A leucine on a surface loop sits at the heart of this site, with side chains from both CDR2 and CDR3 of a nanobody gathered around it. It belongs to our target, the mitochondrial NADH-ubiquinone oxidoreductase 24 kDa subunit homolog C11E3.12 of Schizosaccharomyces pombe. Every structure and binding outcome here is computed rather than measured.

The target: MKPIRFFKPENLQLAKAILARYPLRFQSAALVPLLDLAQRQHGTWIPPTAMYEIASLAGVSIDYVHSLILAYPNDFFWRPKKPRVRICNSWMCQQAAEEQGNSNWDSQCRSVATKYGFDVENTGCLGNCFQGPAMWINDKIYGVNTKEKLVDIMEALTQKKN

The starting nanobody: EVQLVESGGGLVQPGGSLRLSCAASGFTFSDFAMGWFRQAPGQEREFVALITWSGGDTEYEDSAKGRFTISRDNAKNTVYLQMNSLKPEDTGVYFCAASMGVWMDSRGYNYWGQGTQVTVSS

Folding the sequences together gives this model.
């Protein structure tokens, strides 16, 4: 049966170099660096084809590879990361929104972000309330004081017009 | 089309020697680890030896260590098994196999040859 291919040629050579550092009877020791390589090639997560090729290269079951990914949930992801916005609800950001005539700022941000397909959460101070109102969009902090600016940011991040 | 073709089997007396060859085609030989397995009638295929894609490392089943030598020539797309000090228990059909990884279990191998008979008998 033809082997499953995930790694680009250059990364397959790196994967083999990683495996060569470990004993032939203990190739499973290479799994963490192989998973890291696969995630970096694919972007932000590890697809099933990568899991199958890694299992084949290292001589382990697919179930073992999957259990290892689950054991490191802060480092390895087996699903595409869903985009999210974390809206600062500190009193300083609330005050900044009210001073700009926008006492429903949280609700407006939530409506816009949800329309662009983001999960929305509230959060405490992000360390940028001085520039408030603040929010975290895909792990970057923004100071956003108008709905129009938020729409502009969302369009730029998704290449989507509303 | 992938092909692995074994040769060099035969009848030999105990203590004798045989050299098996396996000619590979239809895939990038240097990307694959190569293995030899043997099967006696009514038994499962048993691991005998493997060699990594570059030839840099080898592994053997316990009874073969010191008697058998696996080697490969990536320029000729061929893997070899030199079998010395042959014993009656070495009798069986010897299969060449290819895998992207390092496997001592037949289930990890992607491509298989048809096998060559080795009989060690007085």
């Amino acid at each position: 049966m033809k082997p499953i291919r995930f790694f680009k040629p250059e990364n397959l050579q790196l994967a083999k170099a990683i495996l060569a550092r470990y004993p032939l009877r203990f190739q499973s020791a290479a799994l963490v660096p192989l998973l890291d390589l696969a995630q970096r090639q694919h972007g932000t997560w590890i697809p099933p084809t990568a899991m199958y090729e890694i299992a084949s290269l290292a001589g382990v079951s697919i179930d073992y590879v999957h259990s290892l990914i689950l054991a490191y949930p802060n480092d390895f992801f087996w699903r595409p990361k869903k985009p999210r916005v974390r809206i600062c609800n500190s009193w300083m950001c609330q005050q900044a929104a009210e001073e700009q005539g926008n006492s429903n700022w949280d609700s407006q941000c939530r409506s816009v972000a949800t329309k662009y397909g983001f999960d929305v959460e509230n959060t405490g101070c992000l360390g940028n309330c001085f520039q408030g109102p603040a929010m975290w969009i895909n792990d970057k902090i923004y100071g956003v004081n108008t709905k129009e600016k938020l729409v502009d940011i969302m369009e730029a991040l998704t290449q989507k017009k509303n | 089309e992938v092909q692995l073709v074994e040769s060099g089997g035969g009848l030999v007396q105990p203590g004798g020697s045989l050299r098996l060859s396996c000619a590979a085609s239809g895939f990038t030989f240097s990307d694959f680890a190569m293995g030899w397995f043997r099967q006696a009638p009514g038994q499962e295929r048993e691991f005998v030896a493997l060699i990594t894609w570059s030839g840099g490392d080898t592994e053997y089943e316990d009874s073969a260590k010191g008697r058998f030598t696996i080697s490969r020539d990536n320029a000729k797309n061929t893997v070899y098994l030199q079998m010395n000090s042959l014993k009656p228990e070495d009798t069986g059909v010897y299969f060449c196999a290819a895998s992207m990884g390092v496997w001592m279990d037949s289930r990890g191998y992607n491509y298989w040859g048809q096998g060559t008979q080795v009989t060690v008998s007085s």

Numbering is sequential along each chain, with no antibody scheme. The leucine is target L24, met by binder T52, D57, V102 and M104. Beside it, target R25 forms a salt bridge with binder E59. Each candidate is compared with the reference, the best design so far.

It would seem that D31->Y/T52->F/E59->Y leaves predicted affinity lower. In the reference, binder D31 and E59 pair with target K16 and R25, while T52 rests against L24. The aromatic replacements remove both negative charges and add bulk. Either could hurt, but the candidate has no reliable pose to tell us which.

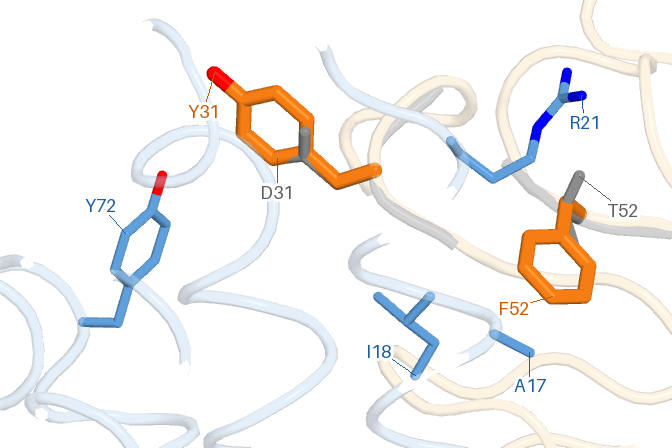
T52->F and D31->Y near target A17, I18, R21 and Y72, with the old binder laid onto the new pose, old side chains gray, new ones orange and target residues blue. Only one of the repeated predictions is pictured each time, with dashes for its possible hydrogen bonds; the description keeps to bonds found in a majority of the models.

Next comes D31->H/F32->R/D57->Y, and predicted binding worsens. The binder again gives up the acid facing target K16, along with the ring against P3, and puts a larger side chain by L24. Its placement is uncertain, and no single replacement can be blamed.

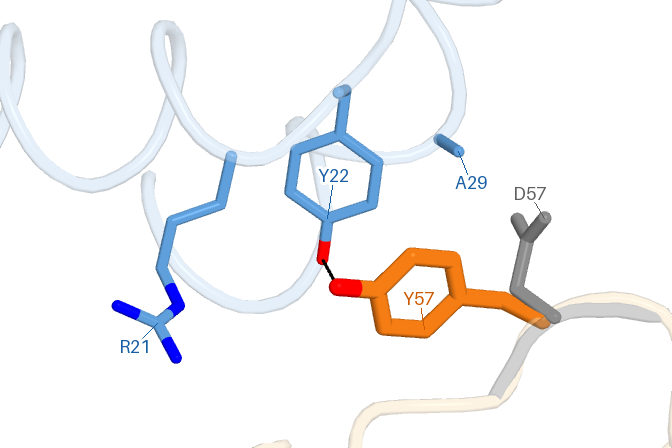
D57->Y near target R21, Y22 and A29, with the old binder laid onto the new pose.

The binder is altered by W53->D/T58->Y/W103->L/M104->Q, and its modelled grip loosens. Beforehand, binder W53 lies against target K16, T58 grazes L24, and M104 touches L24 and R25. Binder W103 covers target S56, G59 and V60 and hydrogen-bonds to the S56 backbone. Shedding so much nonpolar surface plausibly costs packing, though the new contacts cannot be trusted.

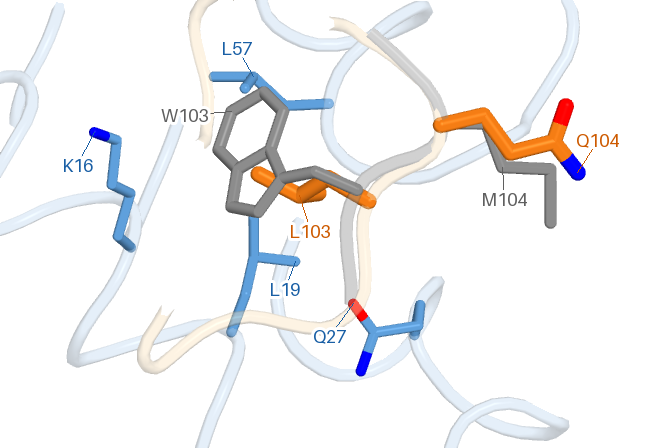
W103->L and M104->Q near target K16, L19, Q27 and L57, with the old binder superimposed on the new pose.

Here's the takeaway for F32->Y/D57->S/E59->D/V102->I: predicted binding improves slightly. In CDR3, I102 keeps valine's contact with target L24, reaches Q27 and gains a backbone-to-backbone hydrogen bond with L57. In CDR2, S57 still meets target L24, and the shorter D59 keeps the salt bridge to R25. Against that, binder Y32 only brushes target P3, and Y111 loses K2. Isoleucine's extra reach may explain the gain, but it is never tested alone. All four replacements enter the new reference.

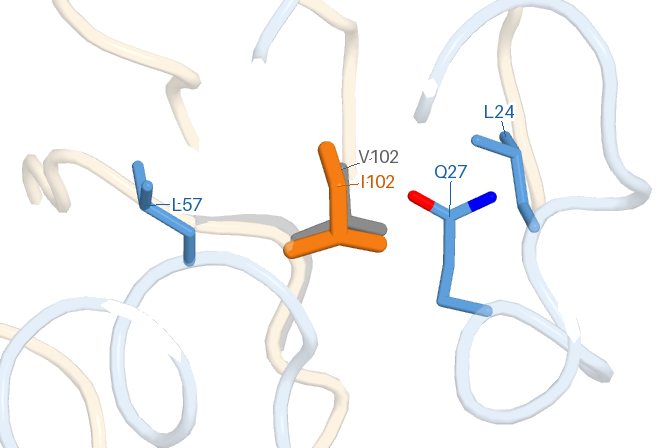
V102->I with target L24, Q27 and L57.

D31->N/S57->D/D59->E/I102->V appears to leave computed affinity far lower, with no dependable pose. Three replacements restore starting residues, including the shorter valine beside target L24. The other neutralizes binder D31, which in the reference has a backbone hydrogen bond with target K16. Since the reversions undo parts of only a slight gain, the lost charge is a reasonable suspect.

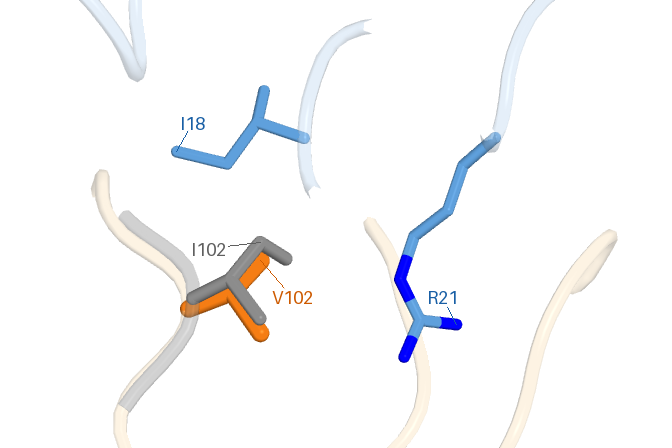
I102->V near target I18 and R21, with the old binder laid onto the new pose.

For W53->D alone, predicted binding worsens sharply. This CDR2 tryptophan lies against target K16 and L19 in the reference. An acid near a lysine sounds attractive, but much of a lysine is hydrocarbon, and a broad ring probably suits that stem and the nearby leucine better. The candidate finds no convincing placement.

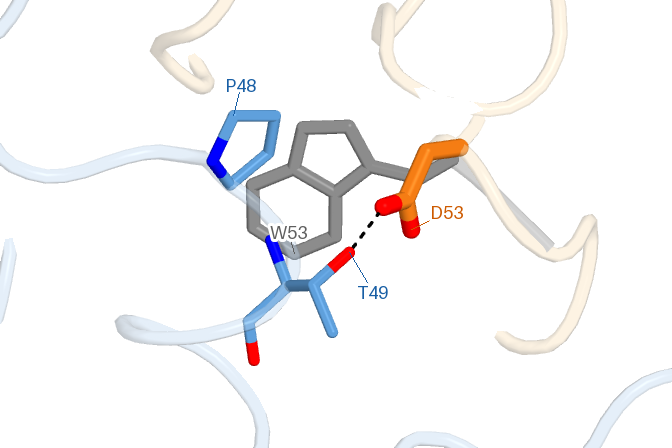
W53->D near target P48 and T49, with the old binder superimposed on the new pose.

With G101->V, the binder's expected grip is greatly loosened. G101 sits in CDR3, just skimming target S56 and L57. A branched side chain may crowd that helix or distort the binder's loop, although the resulting pose is too uncertain to show either.

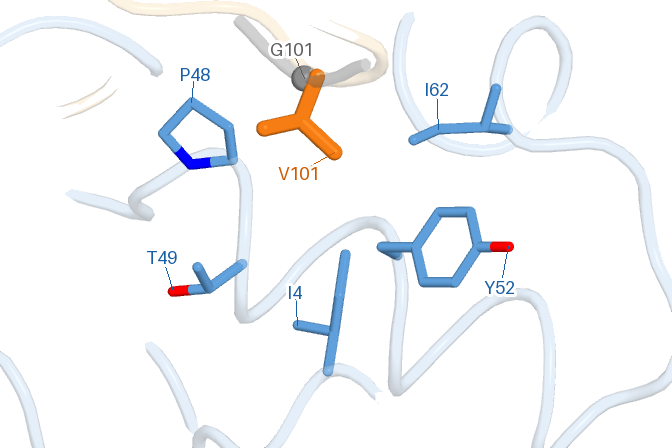
G101->V near target I4, P48, T49, Y52 and I62, with the old binder laid onto the new pose.

The takeaway for G101->A is that predicted binding deteriorates badly. Even one methyl group leaves the complex without a trustworthy pose. Together with valine, this suggests that the loop needs glycine's tiny size or backbone freedom to approach target S56 and L57. Sparse contacts do not make a position free to change.

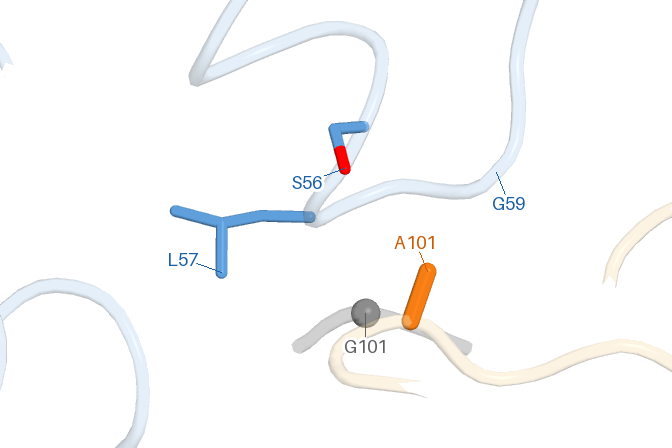
G101->A with target S56, L57 and G59.

It would seem that Y32->V/S57->D/D59->E lowers modelled affinity. The binder loses its ring near target P3 and regains the starting acids beside L24 and R25. Keeping I102 is evidently not enough to compensate, but without a reliable pose, the cost cannot be assigned to CDR1 or CDR2.

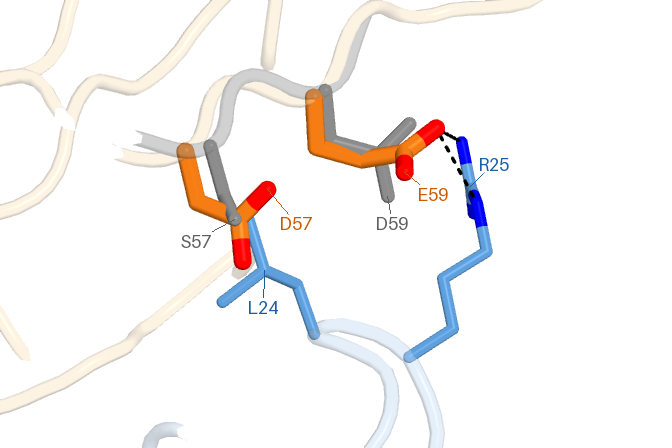
D59->E and S57->D with target L24 and R25.

Turning to M104->F, predicted binding improves. Phenylalanine touches the same target residues as methionine, L24 and R25, and its flat, rigid ring may fit the leucine and the arginine's stem more snugly. Elsewhere, binder W103 regains contact with target V60, and binder K65 no longer sits close to the like-charged target R25. This candidate becomes the reference.

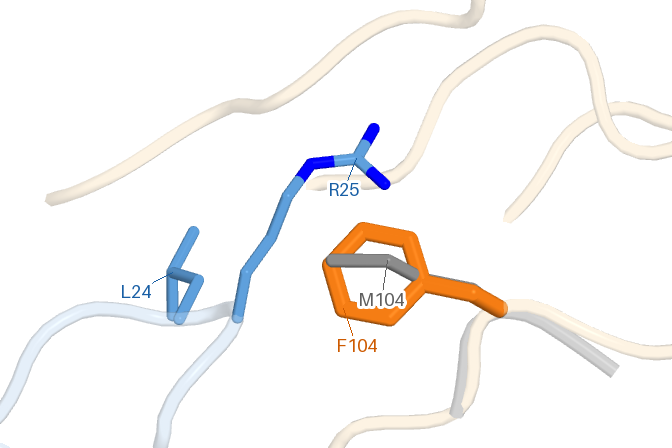
M104->F with target L24 and R25.

The binder is altered by T52->V, and its computed grip loosens. Swapping a hydroxyl for a methyl preserves the contact with target L24, so local packing does not explain the result. Farther away, binder W103 loses target V60 and N110 loses its packing against P3, hinting at a small shift across the interface.

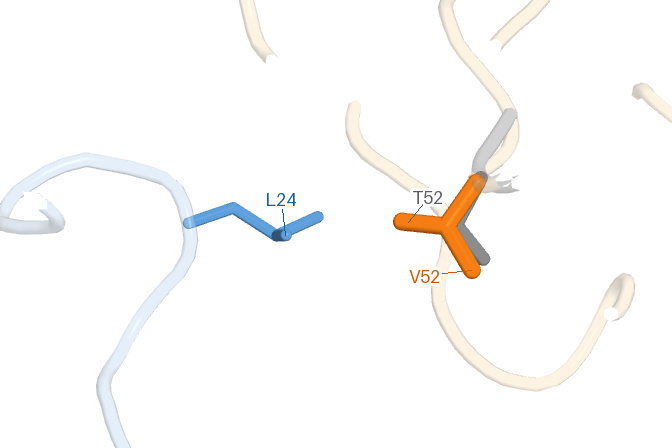
T52->V with target L24.

Here's the takeaway for M100->S: predicted binding holds about steady. The CDR3 methionine lies against target P3 and R5. Serine keeps P3, gives up R5 and adds a hydrogen bond to target S56, while binder N110 slips off P3. The polar gain may offset the lost packing, and the reference keeps M100.

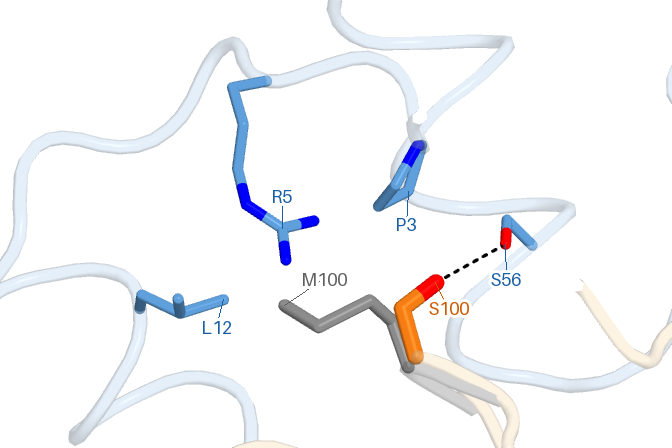
M100->S with target P3, R5, L12 and S56.

M100->W appears to leave predicted affinity far higher. Tryptophan retains target P3 and R5, extends to L12 and L57, and hydrogen-bonds to E53. The indole likely suits this spot because it spans nonpolar side chains while offering an NH to a polar partner. Binder Y32 also settles against target P3 as N110 loses that contact. W100 joins the reference.

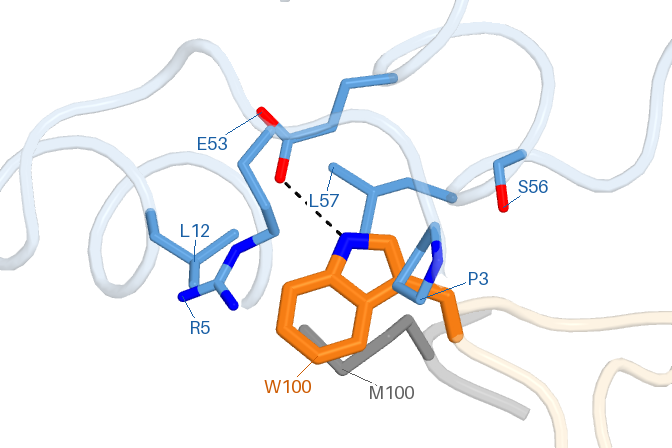
M100->W with target P3, R5, L12, E53, S56 and L57.

For S57->L/T58->E/W100->Y/I102->W, modelled binding worsens greatly, and no credible pose emerges. Tyrosine may not reproduce the indole's reach toward target L12, E53 and L57, while the other replacements all add bulk around target L24. Lost packing and crowding are both plausible, but they cannot be separated here.

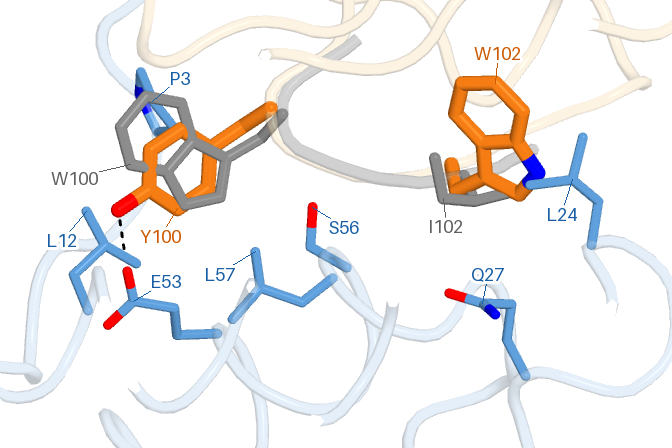
W100->Y and I102->W near target P3, L12, L24, Q27, E53, S56 and L57, with the old binder laid onto the new pose.

The best design overall carries F32->Y/D57->S/E59->D/M100->W/V102->I/M104->F. It is predicted to bind far better than the start, with a confidently modelled interface.

Its sequence: EVQLVESGGGLVQPGGSLRLSCAASGFTFSDYAMGWFRQAPGQEREFVALITWSGGSTDYEDSAKGRFTISRDNAKNTVYLQMNSLKPEDTGVYFCAASWGIWFDSRGYNYWGQGTQVTVSS

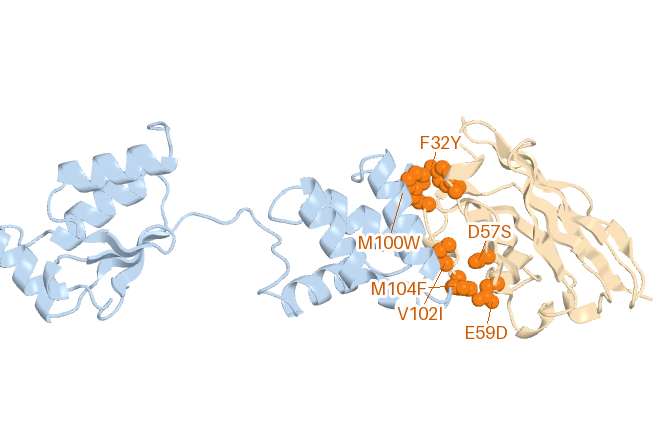
The whole final complex, with the target pale blue, the binder pale orange and side chains that differ from the start as orange spheres.

For this target, the predictions favor a CDR3 of large nonpolar side chains around a glycine at 101. The clearest preferences are tryptophan at binder 100, spanning target P3, R5, L12 and L57 and bonding to E53, and phenylalanine at 104, against target L24 and R25. In CDR2, they favor keeping W53 against target K16 and T52 against L24.

Evidence from grouped replacements more tentatively supports binder I102 by target L24 and Q27, W103 over target S56, G59 and V60, a small residue at binder 57, and acids at binder 31 and 59 facing target K16 and R25. The predictions argue against adding a side chain at binder 101, trading W53 for aspartate, replacing T52's hydroxyl with a methyl, or enlarging several residues around target L24 at once.